Mutating a minibinder against a MutT/nudix family protein

The starting design is a 63-residue minibinder with a β-sheet and a helix. It sits against a strand of its target, a MutT/nudix family protein from Thermoproteaceae.

Target sequence: MCLANETPPGGPNTAAVALLLQGGRFLLIKRAEREGDPWSGHVGFPGGHWKPGESLLDTVTREVLEEVGIDLRTAHLMGVMEPDSPMNARDLKVYPFVFELGSVGDIRLGEEVAGYMWVTKSDLVETEWRGRPAFNVMGWIVWGLTYRFIKRAIQCGII

Starting design: MDLDGFRVDVRALDADGRRVLVTFTPDDGDPSSAFGVVVPNAPDPEDFTEADARAAYEEMVRN

Modelled complex:
Amino acid sequence: MCLANETPPGGPNTAAVALLLQGGRFLLIKRAEREGDPWSGHVGFPGGHWKPGESLLDTVTREVLEEVGIDLRTAHLMGVMEPDSPMNARDLKVYPFVFELGSVGDIRLGEEVAGYMWVTKSDLVETEWRGRPAFNVMGWIVWGLTYRFIKRAIQCGII
Amino acid sequence: MDLDGFRVDVRALDADGRRVLVTFTPDDGDPSSAFGVVVPNAPDPEDFTEADARAAYEEMVRN
Repeated sequence: MCLANETPPGGPNTAAVALLLQGGRFLLIKRAEREGDPWSGHVGFPGGHWKPGESLLDTVTREVLEEVGIDLRTAHLMGVMEPDSPMNARDLKVYPFVFELGSVGDIRLGEEVAGYMWVTKSDLVETEWRGRPAFNVMGWIVWGLTYRFIKRAIQCGII
Repeated sequence: MDLDGFRVDVRALDADGRRVLVTFTPDDGDPSSAFGVVVPNAPDPEDFTEADARAAYEEMVRN
């Protein structure tokens, strides 16, 4: 199953990320380097953890606005991909929300984001990084959960 | 400015933190084909040179 129309409810140990589509491209971000942060420098989709009082749609909308300055309230939600968990947090279910964007103005990066890149499927180069399957995207390395989400999105024809 | 097939835009991200966003757009592209990198402790945008832009690009692609 590729995309579900129903949005999952929020809850403890859930997170949402956004696969943002525009003109045959999707958005990747690189997280800023932070001392003591195990996620320092990771490349992935924008998004974050659920907070009490939110739906997961609220979560992804808030996080995307904070991280890259895109207002998803007017974007077209195409659906939600099957959740998956990172290897180092098997209890955490991460739900990828897929949006098609219309016209997007300038990107505005929040303090925790070091860069962004709009990429196409053809920009992805299969490689191996520290013994794991990965994509190399113009020097950025994508592995783990984000790698698996991208592979599934390609298999489904989403990107 | 132009740099090897890209249009380069430099924009301040904060008033006093000296972080700038350096955005590279392919000459035949638009914002939906761009990529950008944050450069801390950067010169003011109007003082950014080609050498500064090349350094930002190289830092962005470094693993």

The binder's fourth strand pairs with the target strand: Ala34, Gly36 and Val38 make backbone hydrogen bonds with target Trp118, Tyr116 and Ala114, respectively. Binder Phe35 rests on target Met117 and Met138, while Met60, in the helix, lies against target Met117 and Trp140. Binder Leu21 touches target Leu109 and Tyr116, and Arg11 forms a salt bridge with target Asp106.

All structures and changes in binding described here are computational predictions, not experimental observations. Each mutation is made in the binder, and each mutant is built from the best design so far and compared with it.

1. Val38Ala shortens a strand residue that packs against target Ala114 and hydrogen-bonds to its backbone. Computed binding goes up, and the mutation is kept. Alanine preserves both interactions, while binder Leu13 now reaches target Arg108 and binder Arg19 bonds to the backbone of target Leu109. The smaller side chain probably lets this part of the binder settle closer to the target loop.

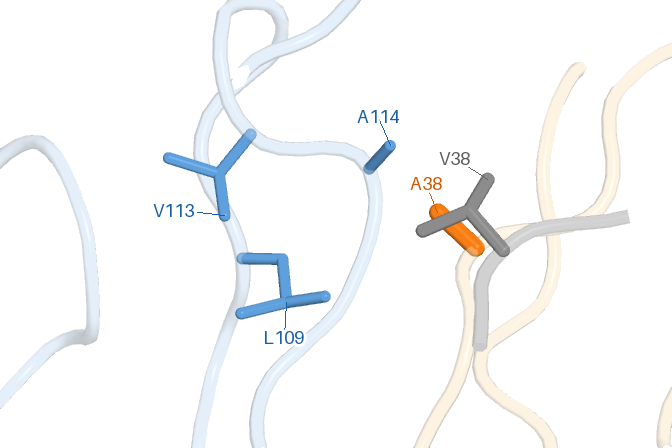
Val38Ala beside target Leu109, Val113 and Ala114, with the old side chain gray, the new one orange and target residues blue. Each close-up shows one of several predicted models, with close polar atoms joined by dashes; a bond that most other predictions lack is treated as absent in the text.

2. Ser32Thr adds a methyl group to a loop residue that touches target Gln22. The prediction is essentially unchanged, so serine stays. Threonine keeps that contact and gains a backbone hydrogen bond to target Arg25. The loop seems to have room for the methyl group without profiting from it.

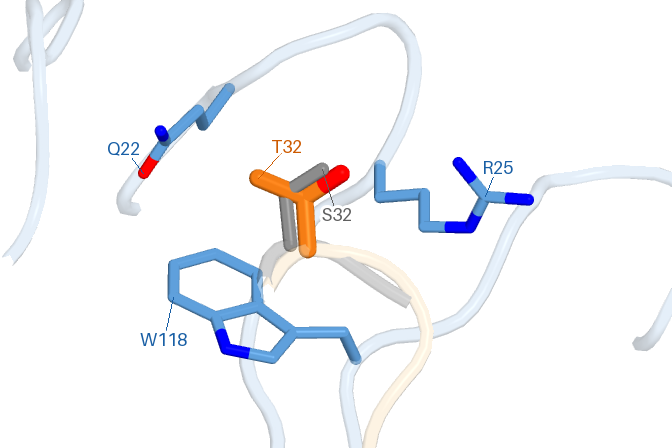
Ser32Thr with target Gln22, Arg25 and Trp118.

3. Asp44Arg and Glu59Gln together alter a loop residue and a helix residue, neither in steady contact with the target. This mutant comes out ahead in the prediction, and both mutations are carried forward. The new side chains also stay clear of the target, although binder Ser32 gains a backbone hydrogen bond to target Arg25. The binder's reduced negative charge may help, but the contacts offer no clear explanation, and neither mutation can be credited alone.

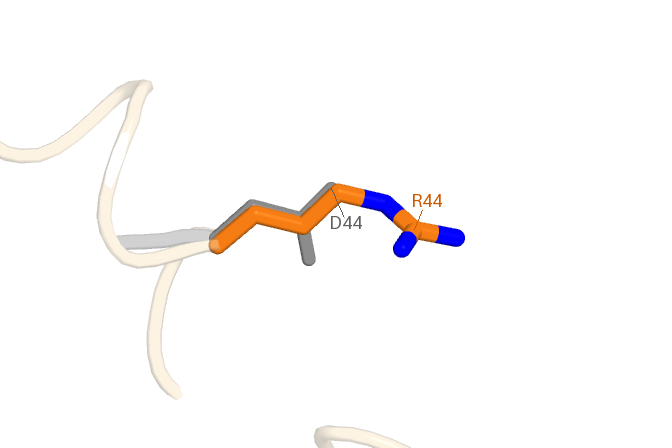
Asp44Arg, with no target residue near enough to be drawn.

4. Ser32Thr is tried on the updated design, where the serine both touches target Gln22 and bonds through its backbone to target Arg25. Computed binding holds level, and the mutation is not kept. This time threonine retains the Gln22 contact but lacks the hydrogen bond. Having come and gone with little consequence, that bond appears to count for little.

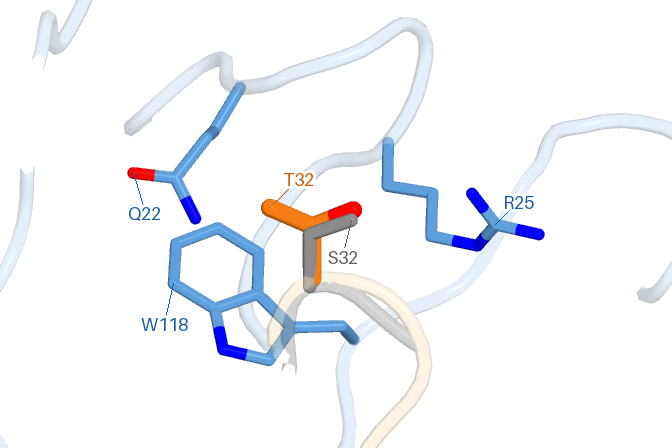
Ser32Thr near target Gln22, Arg25 and Trp118.

5. Ala38Ser places a hydroxyl on the residue paired with the backbone of target Ala114. The two designs are about even in the prediction, and alanine remains. Serine maintains the pairing and packs against Ala114, while binder Arg19 loses a hydrogen bond to the backbone of target Gly110. Small size may matter more here than polarity.

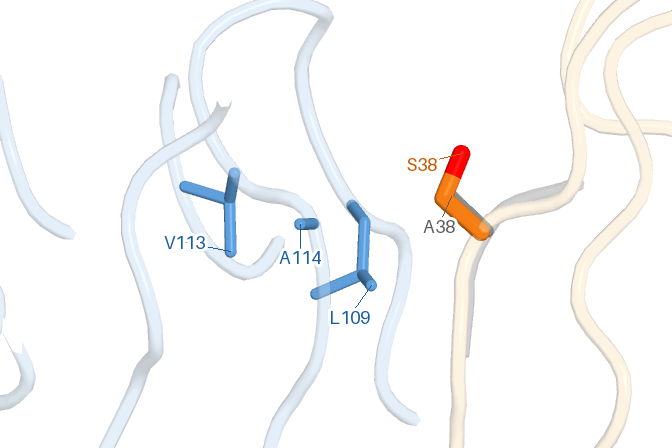
Ala38Ser with target Leu109, Val113 and Ala114.

6. Arg11Lys exchanges one positive side chain for another on the second strand. The arginine packs against target Asp106 and forms a salt bridge with it, but also lies near the like charge of target Arg108. Computed binding hardly moves, so arginine is retained. Lysine keeps the salt bridge, avoids the close approach to Arg108 and bonds to the backbone of target Ile107. Either residue seems to serve.

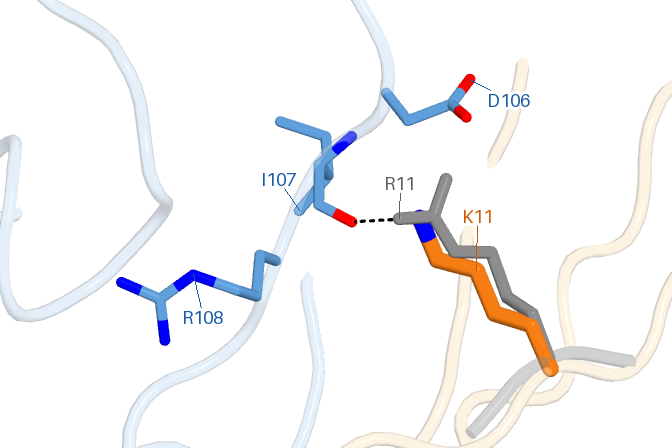
Arg11Lys with target Asp106, Ile107 and Arg108.

7. Phe35Tyr adds a hydroxyl to the ring lying on target Met117 and Met138. Computed binding goes down, and the mutation is discarded. Tyrosine still touches both methionines, but binder Met60 loses its packing on target Trp140, and Arg11 its packing on target Asp106. Binder Asn63 gains contact with target Lys30, and binder Asp14 approaches the like-charged target Glu111. The hydroxyl probably fits this nonpolar patch poorly and nudges the surrounding interface.

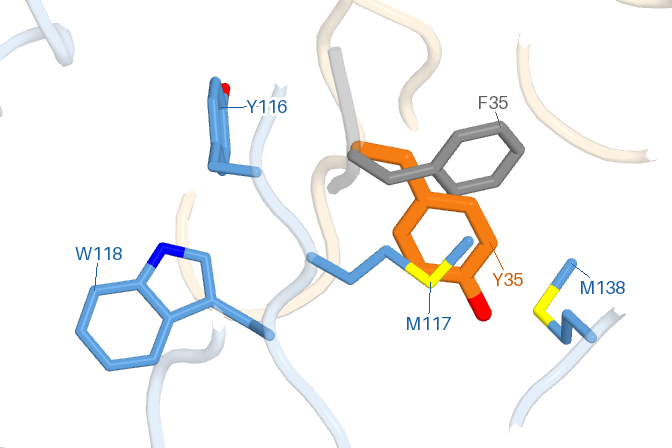
Phe35Tyr with target Tyr116, Met117, Trp118 and Met138.

8. Arg62Tyr and Asn63Ala change the binder's C-terminus. Arg62 makes a backbone hydrogen bond to target Lys30, and Asn63 grazes target Lys30, Gly139, Trp140 and Ile141. The pair comes out behind in the prediction and is dropped. Tyrosine finds no lasting contact, and alanine only brushes Lys30. A looser hold by the tail could account for the result, though the two effects cannot be separated.

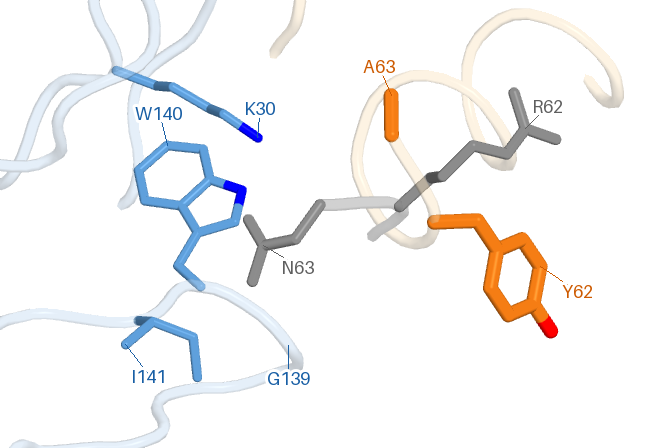
Arg62Tyr and Asn63Ala with target Lys30, Gly139, Trp140 and Ile141.

9. Ala34Tyr and Ala38Gln enlarge two strand residues whose backbones pair with target Trp118 and Ala114. Computed binding goes down, so both alanines stay. The pairing survives, tyrosine packs against target Arg25, Tyr116 and Trp118, and glutamine bonds to the backbones of target Gly110 and Val113. Binder Arg19, however, loses its own bond to Gly110. Glutamine may be crowding that loop, but either mutation could be responsible. Added contacts do not guarantee stronger predicted binding.

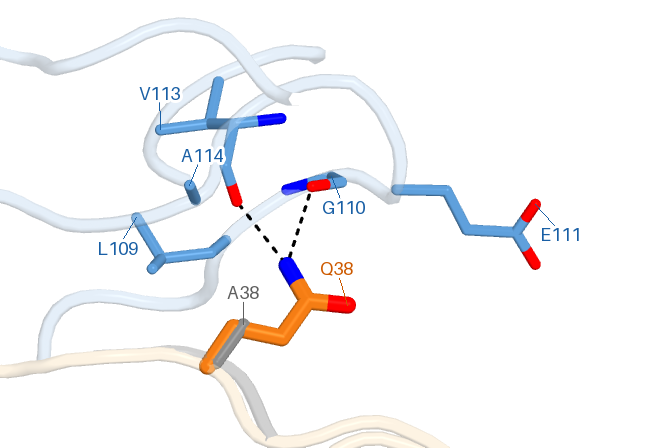
Ala38Gln with target Leu109, Gly110, Glu111, Val113 and Ala114.

10. Phe35Asn puts a small polar amide in place of the ring that spans target Met117 and Met138. In the prediction this mutant comes out behind, and phenylalanine is kept. Asparagine touches Met117 and bonds to the backbone of target Trp118, but does not reach Met138. Binder Ala34 loses its pairing with Trp118, Ser32 its bond to target Arg25, and Met60 its packing on target Trp140. Together with the tyrosine result, this suggests that a wholly nonpolar ring here supports the neighboring contacts.

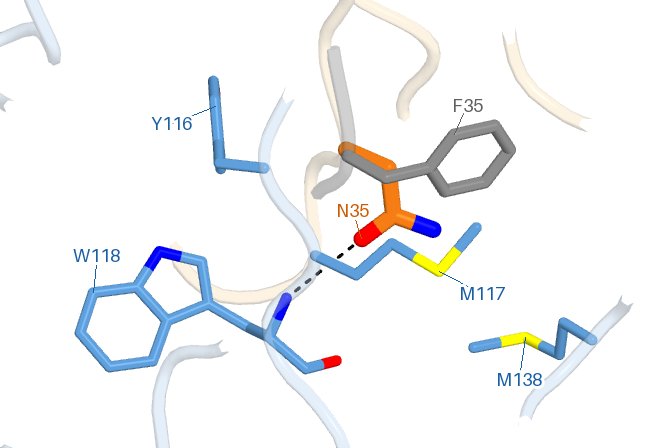
Phe35Asn with target Tyr116, Met117, Trp118 and Met138.

11. Arg11Ala removes the side chain that bridges to target Asp106 and lies near target Arg108, while Pro31Thr replaces a loop residue that skims target Trp118. There is no appreciable change in computed binding, and neither mutation is adopted. Alanine has no steady target contact, and threonine touches Trp118 just as lightly as proline. The salt bridge appears dispensable, perhaps because repulsion from Arg108 disappears with it, although compensation by threonine cannot be excluded.

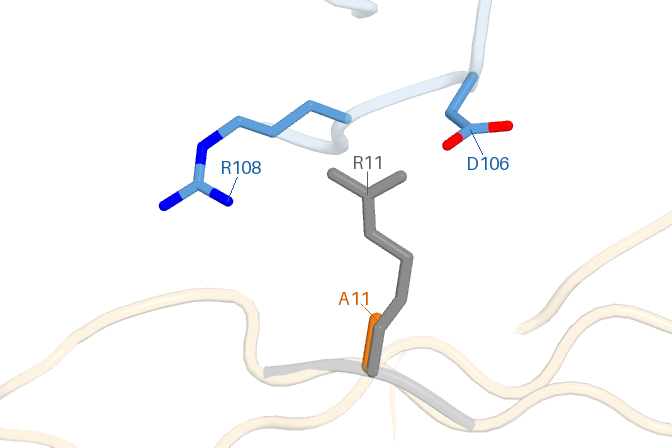
Arg11Ala with target Asp106 and Arg108.

12. Ala38Tyr brings a large ring to the position paired with target Ala114. It is combined with Met60Gln, at the helix residue that packs on target Met117 and Trp140 and makes a backbone hydrogen bond to the latter. Computed binding goes down sharply, and the mutant is set aside. No reliable bound arrangement emerges, so new contacts cannot be assigned. Crowding at position 38, a polar amide on the nonpolar patch, or both could be the cause.

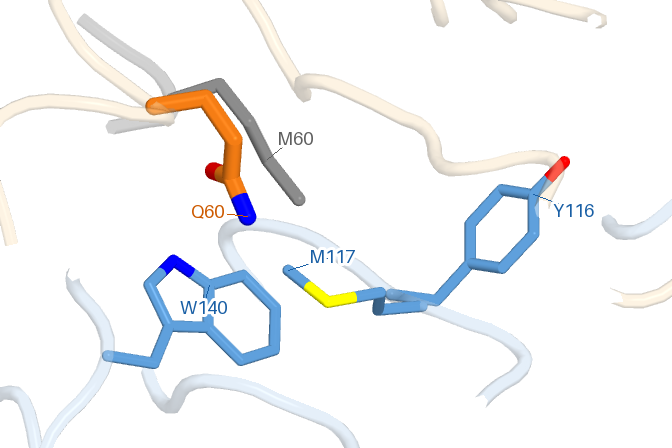
Met60Gln, overlaid on the earlier design's pose, with target Tyr116, Met117 and Trp140.

13. Ser33Pro alters the loop residue just before the pairing strand, where serine touches target Arg25. Computed binding goes up, making this the best design so far. Proline packs instead against target Met117 and Met138, joining binder Phe35, while binder Ser32 gives up its bond to Arg25. The compact nonpolar ring likely suits the methionines, and its restricted backbone may hold the loop in a favorable shape.

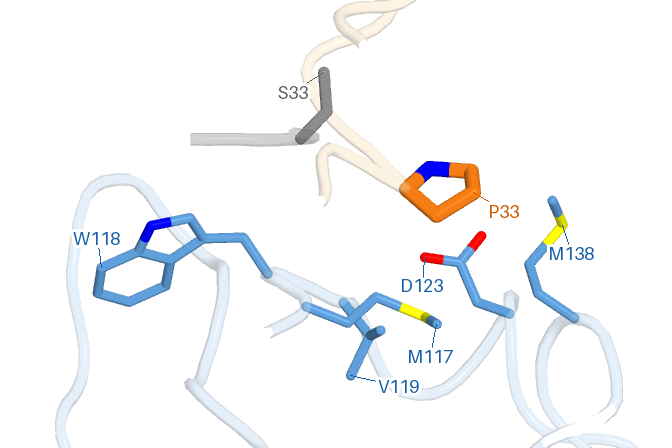
Ser33Pro, with the old binder overlaid on the new pose, beside target Met117, Trp118, Val119, Asp123 and Met138.

14. Thr25Glu changes a third-strand residue with no steady target contact, and Pro33Ser removes the ring resting on target Met117 and Met138. The combination comes out behind in the prediction and is not kept. Glutamate makes no lasting contact, and serine only grazes target Trp118. Elsewhere, binder Asp30 forms a salt bridge with target Arg25, Arg19 bonds to the backbone of target Val113, and Ala38 packs on target Ala114. Given the preceding mutant, loss of proline is the likelier cause, though glutamate may contribute.

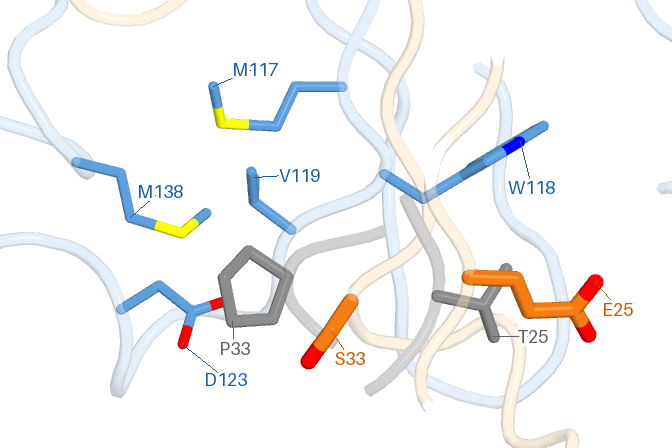
Pro33Ser and Thr25Glu, with target Met117, Trp118, Val119, Asp123 and Met138.

15. Ala34Ile adds a branched side chain where the backbone pairs with target Trp118. Computed binding stays about the same, so alanine remains. Isoleucine preserves the pairing and packs on target Arg25 and Trp118. Binder Ser32 regains its bond to Arg25, and Pro33 touches target Val119. There seems to be room for isoleucine, but little to gain from filling it.

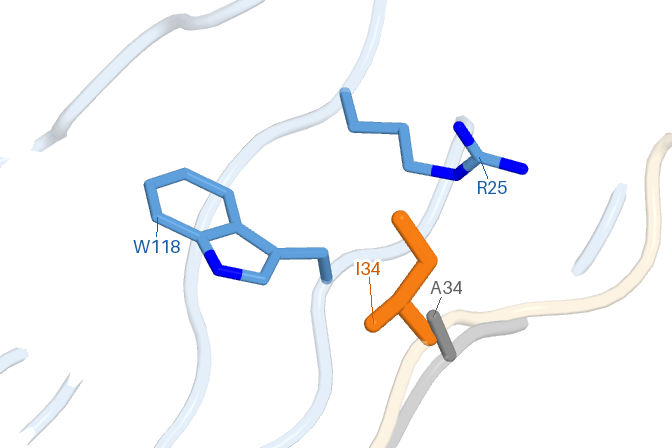
Ala34Ile with target Arg25 and Trp118.

16. Pro33Phe substitutes a larger, aromatic ring for the one packed on target Met117 and Met138. The mutant comes out far behind in the prediction, and proline stays. Phenylalanine lies against target Arg25, away from the methionines, much as the original serine did. Nonpolar character alone seems insufficient: proline's compact shape or backbone constraint is probably what places it on this patch.

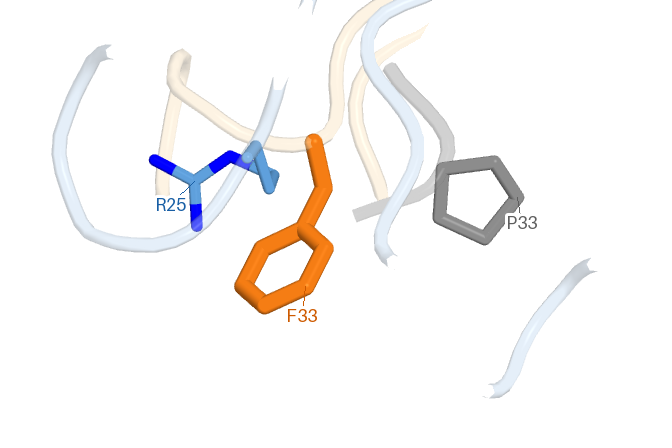
Pro33Phe, with the old binder overlaid on the new pose, beside target Arg25.

17. Ala34Glu introduces a charge at the residue paired with target Trp118, and Met60His puts a polar ring in place of the chain lying on target Met117 and Trp140. Computed binding goes down steeply, and both mutations are rejected. The model cannot place this binder with confidence. Both mutants lacking Met60 fare very poorly, which suggests that its flexible, nonpolar chain matters, but each carries a second mutation that could be responsible.

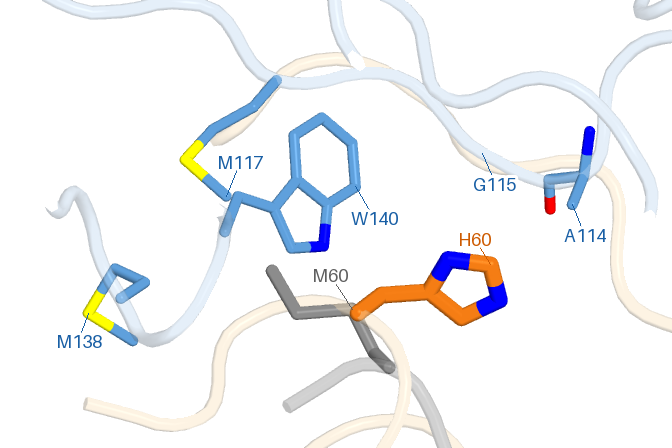
Met60His, overlaid on the earlier design's pose, with target Ala114, Gly115, Met117, Met138 and Trp140.

18. Arg11Gly strips away the side chain that packs against target Asp106 and forms a salt bridge with it. The prediction puts this mutant far behind, and arginine is kept. No dependable pose is found. Losing the salt bridge is an unlikely full explanation, since the mutant containing Arg11Ala also lacks it and holds level. More plausibly, glycine's flexible backbone destabilizes the binder's second strand.

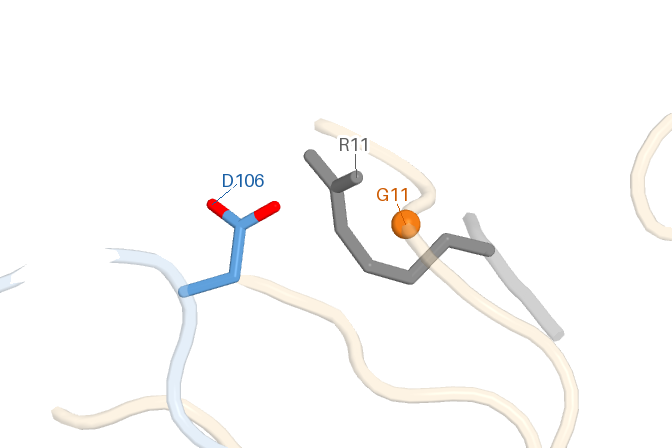
Arg11Gly, overlaid on the earlier design's pose, with target Asp106.

The best design overall is mutant 13, which carries Ser33Pro, Val38Ala, Asp44Arg and Glu59Gln. It comes out far ahead of the starting design in the prediction, and its interface is modelled with confidence.

Final design: MDLDGFRVDVRALDADGRRVLVTFTPDDGDPSPAFGVAVPNAPRPEDFTEADARAAYEQMVRN

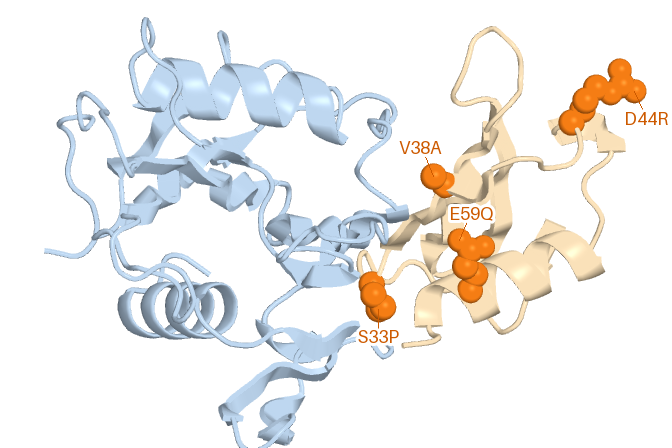
The whole final complex, with the target pale blue, the binder pale orange and side chains that differ from the start as orange spheres.

For this target, the predictions favor a binder strand that pairs through positions 34, 36 and 38 with target Trp118, Tyr116 and Ala114. Position 38 does best with a small residue, alanine or serine, and position 34 accepts alanine or isoleucine. Beside the strand, target Met117, Met138 and Trp140 form a patch that favors nonpolar partners: proline at binder position 33, phenylalanine at 35 and, on less direct evidence, methionine at 60.

Binder Leu13, Arg19 and Leu21 cover the target loop around Arg108 and Leu109, although their side chains are not varied here. Position 11 accepts arginine, lysine and apparently alanine, and position 32 serine or threonine. Less negative charge away from the interface may also help.

The predictions argue against glycine at 11, serine or phenylalanine at 33, and tyrosine or asparagine at 35. Paired mutations also urge caution with large side chains at 38, tyrosine or glutamate at 34, polar residues at 60 and changes to the C-terminal tail.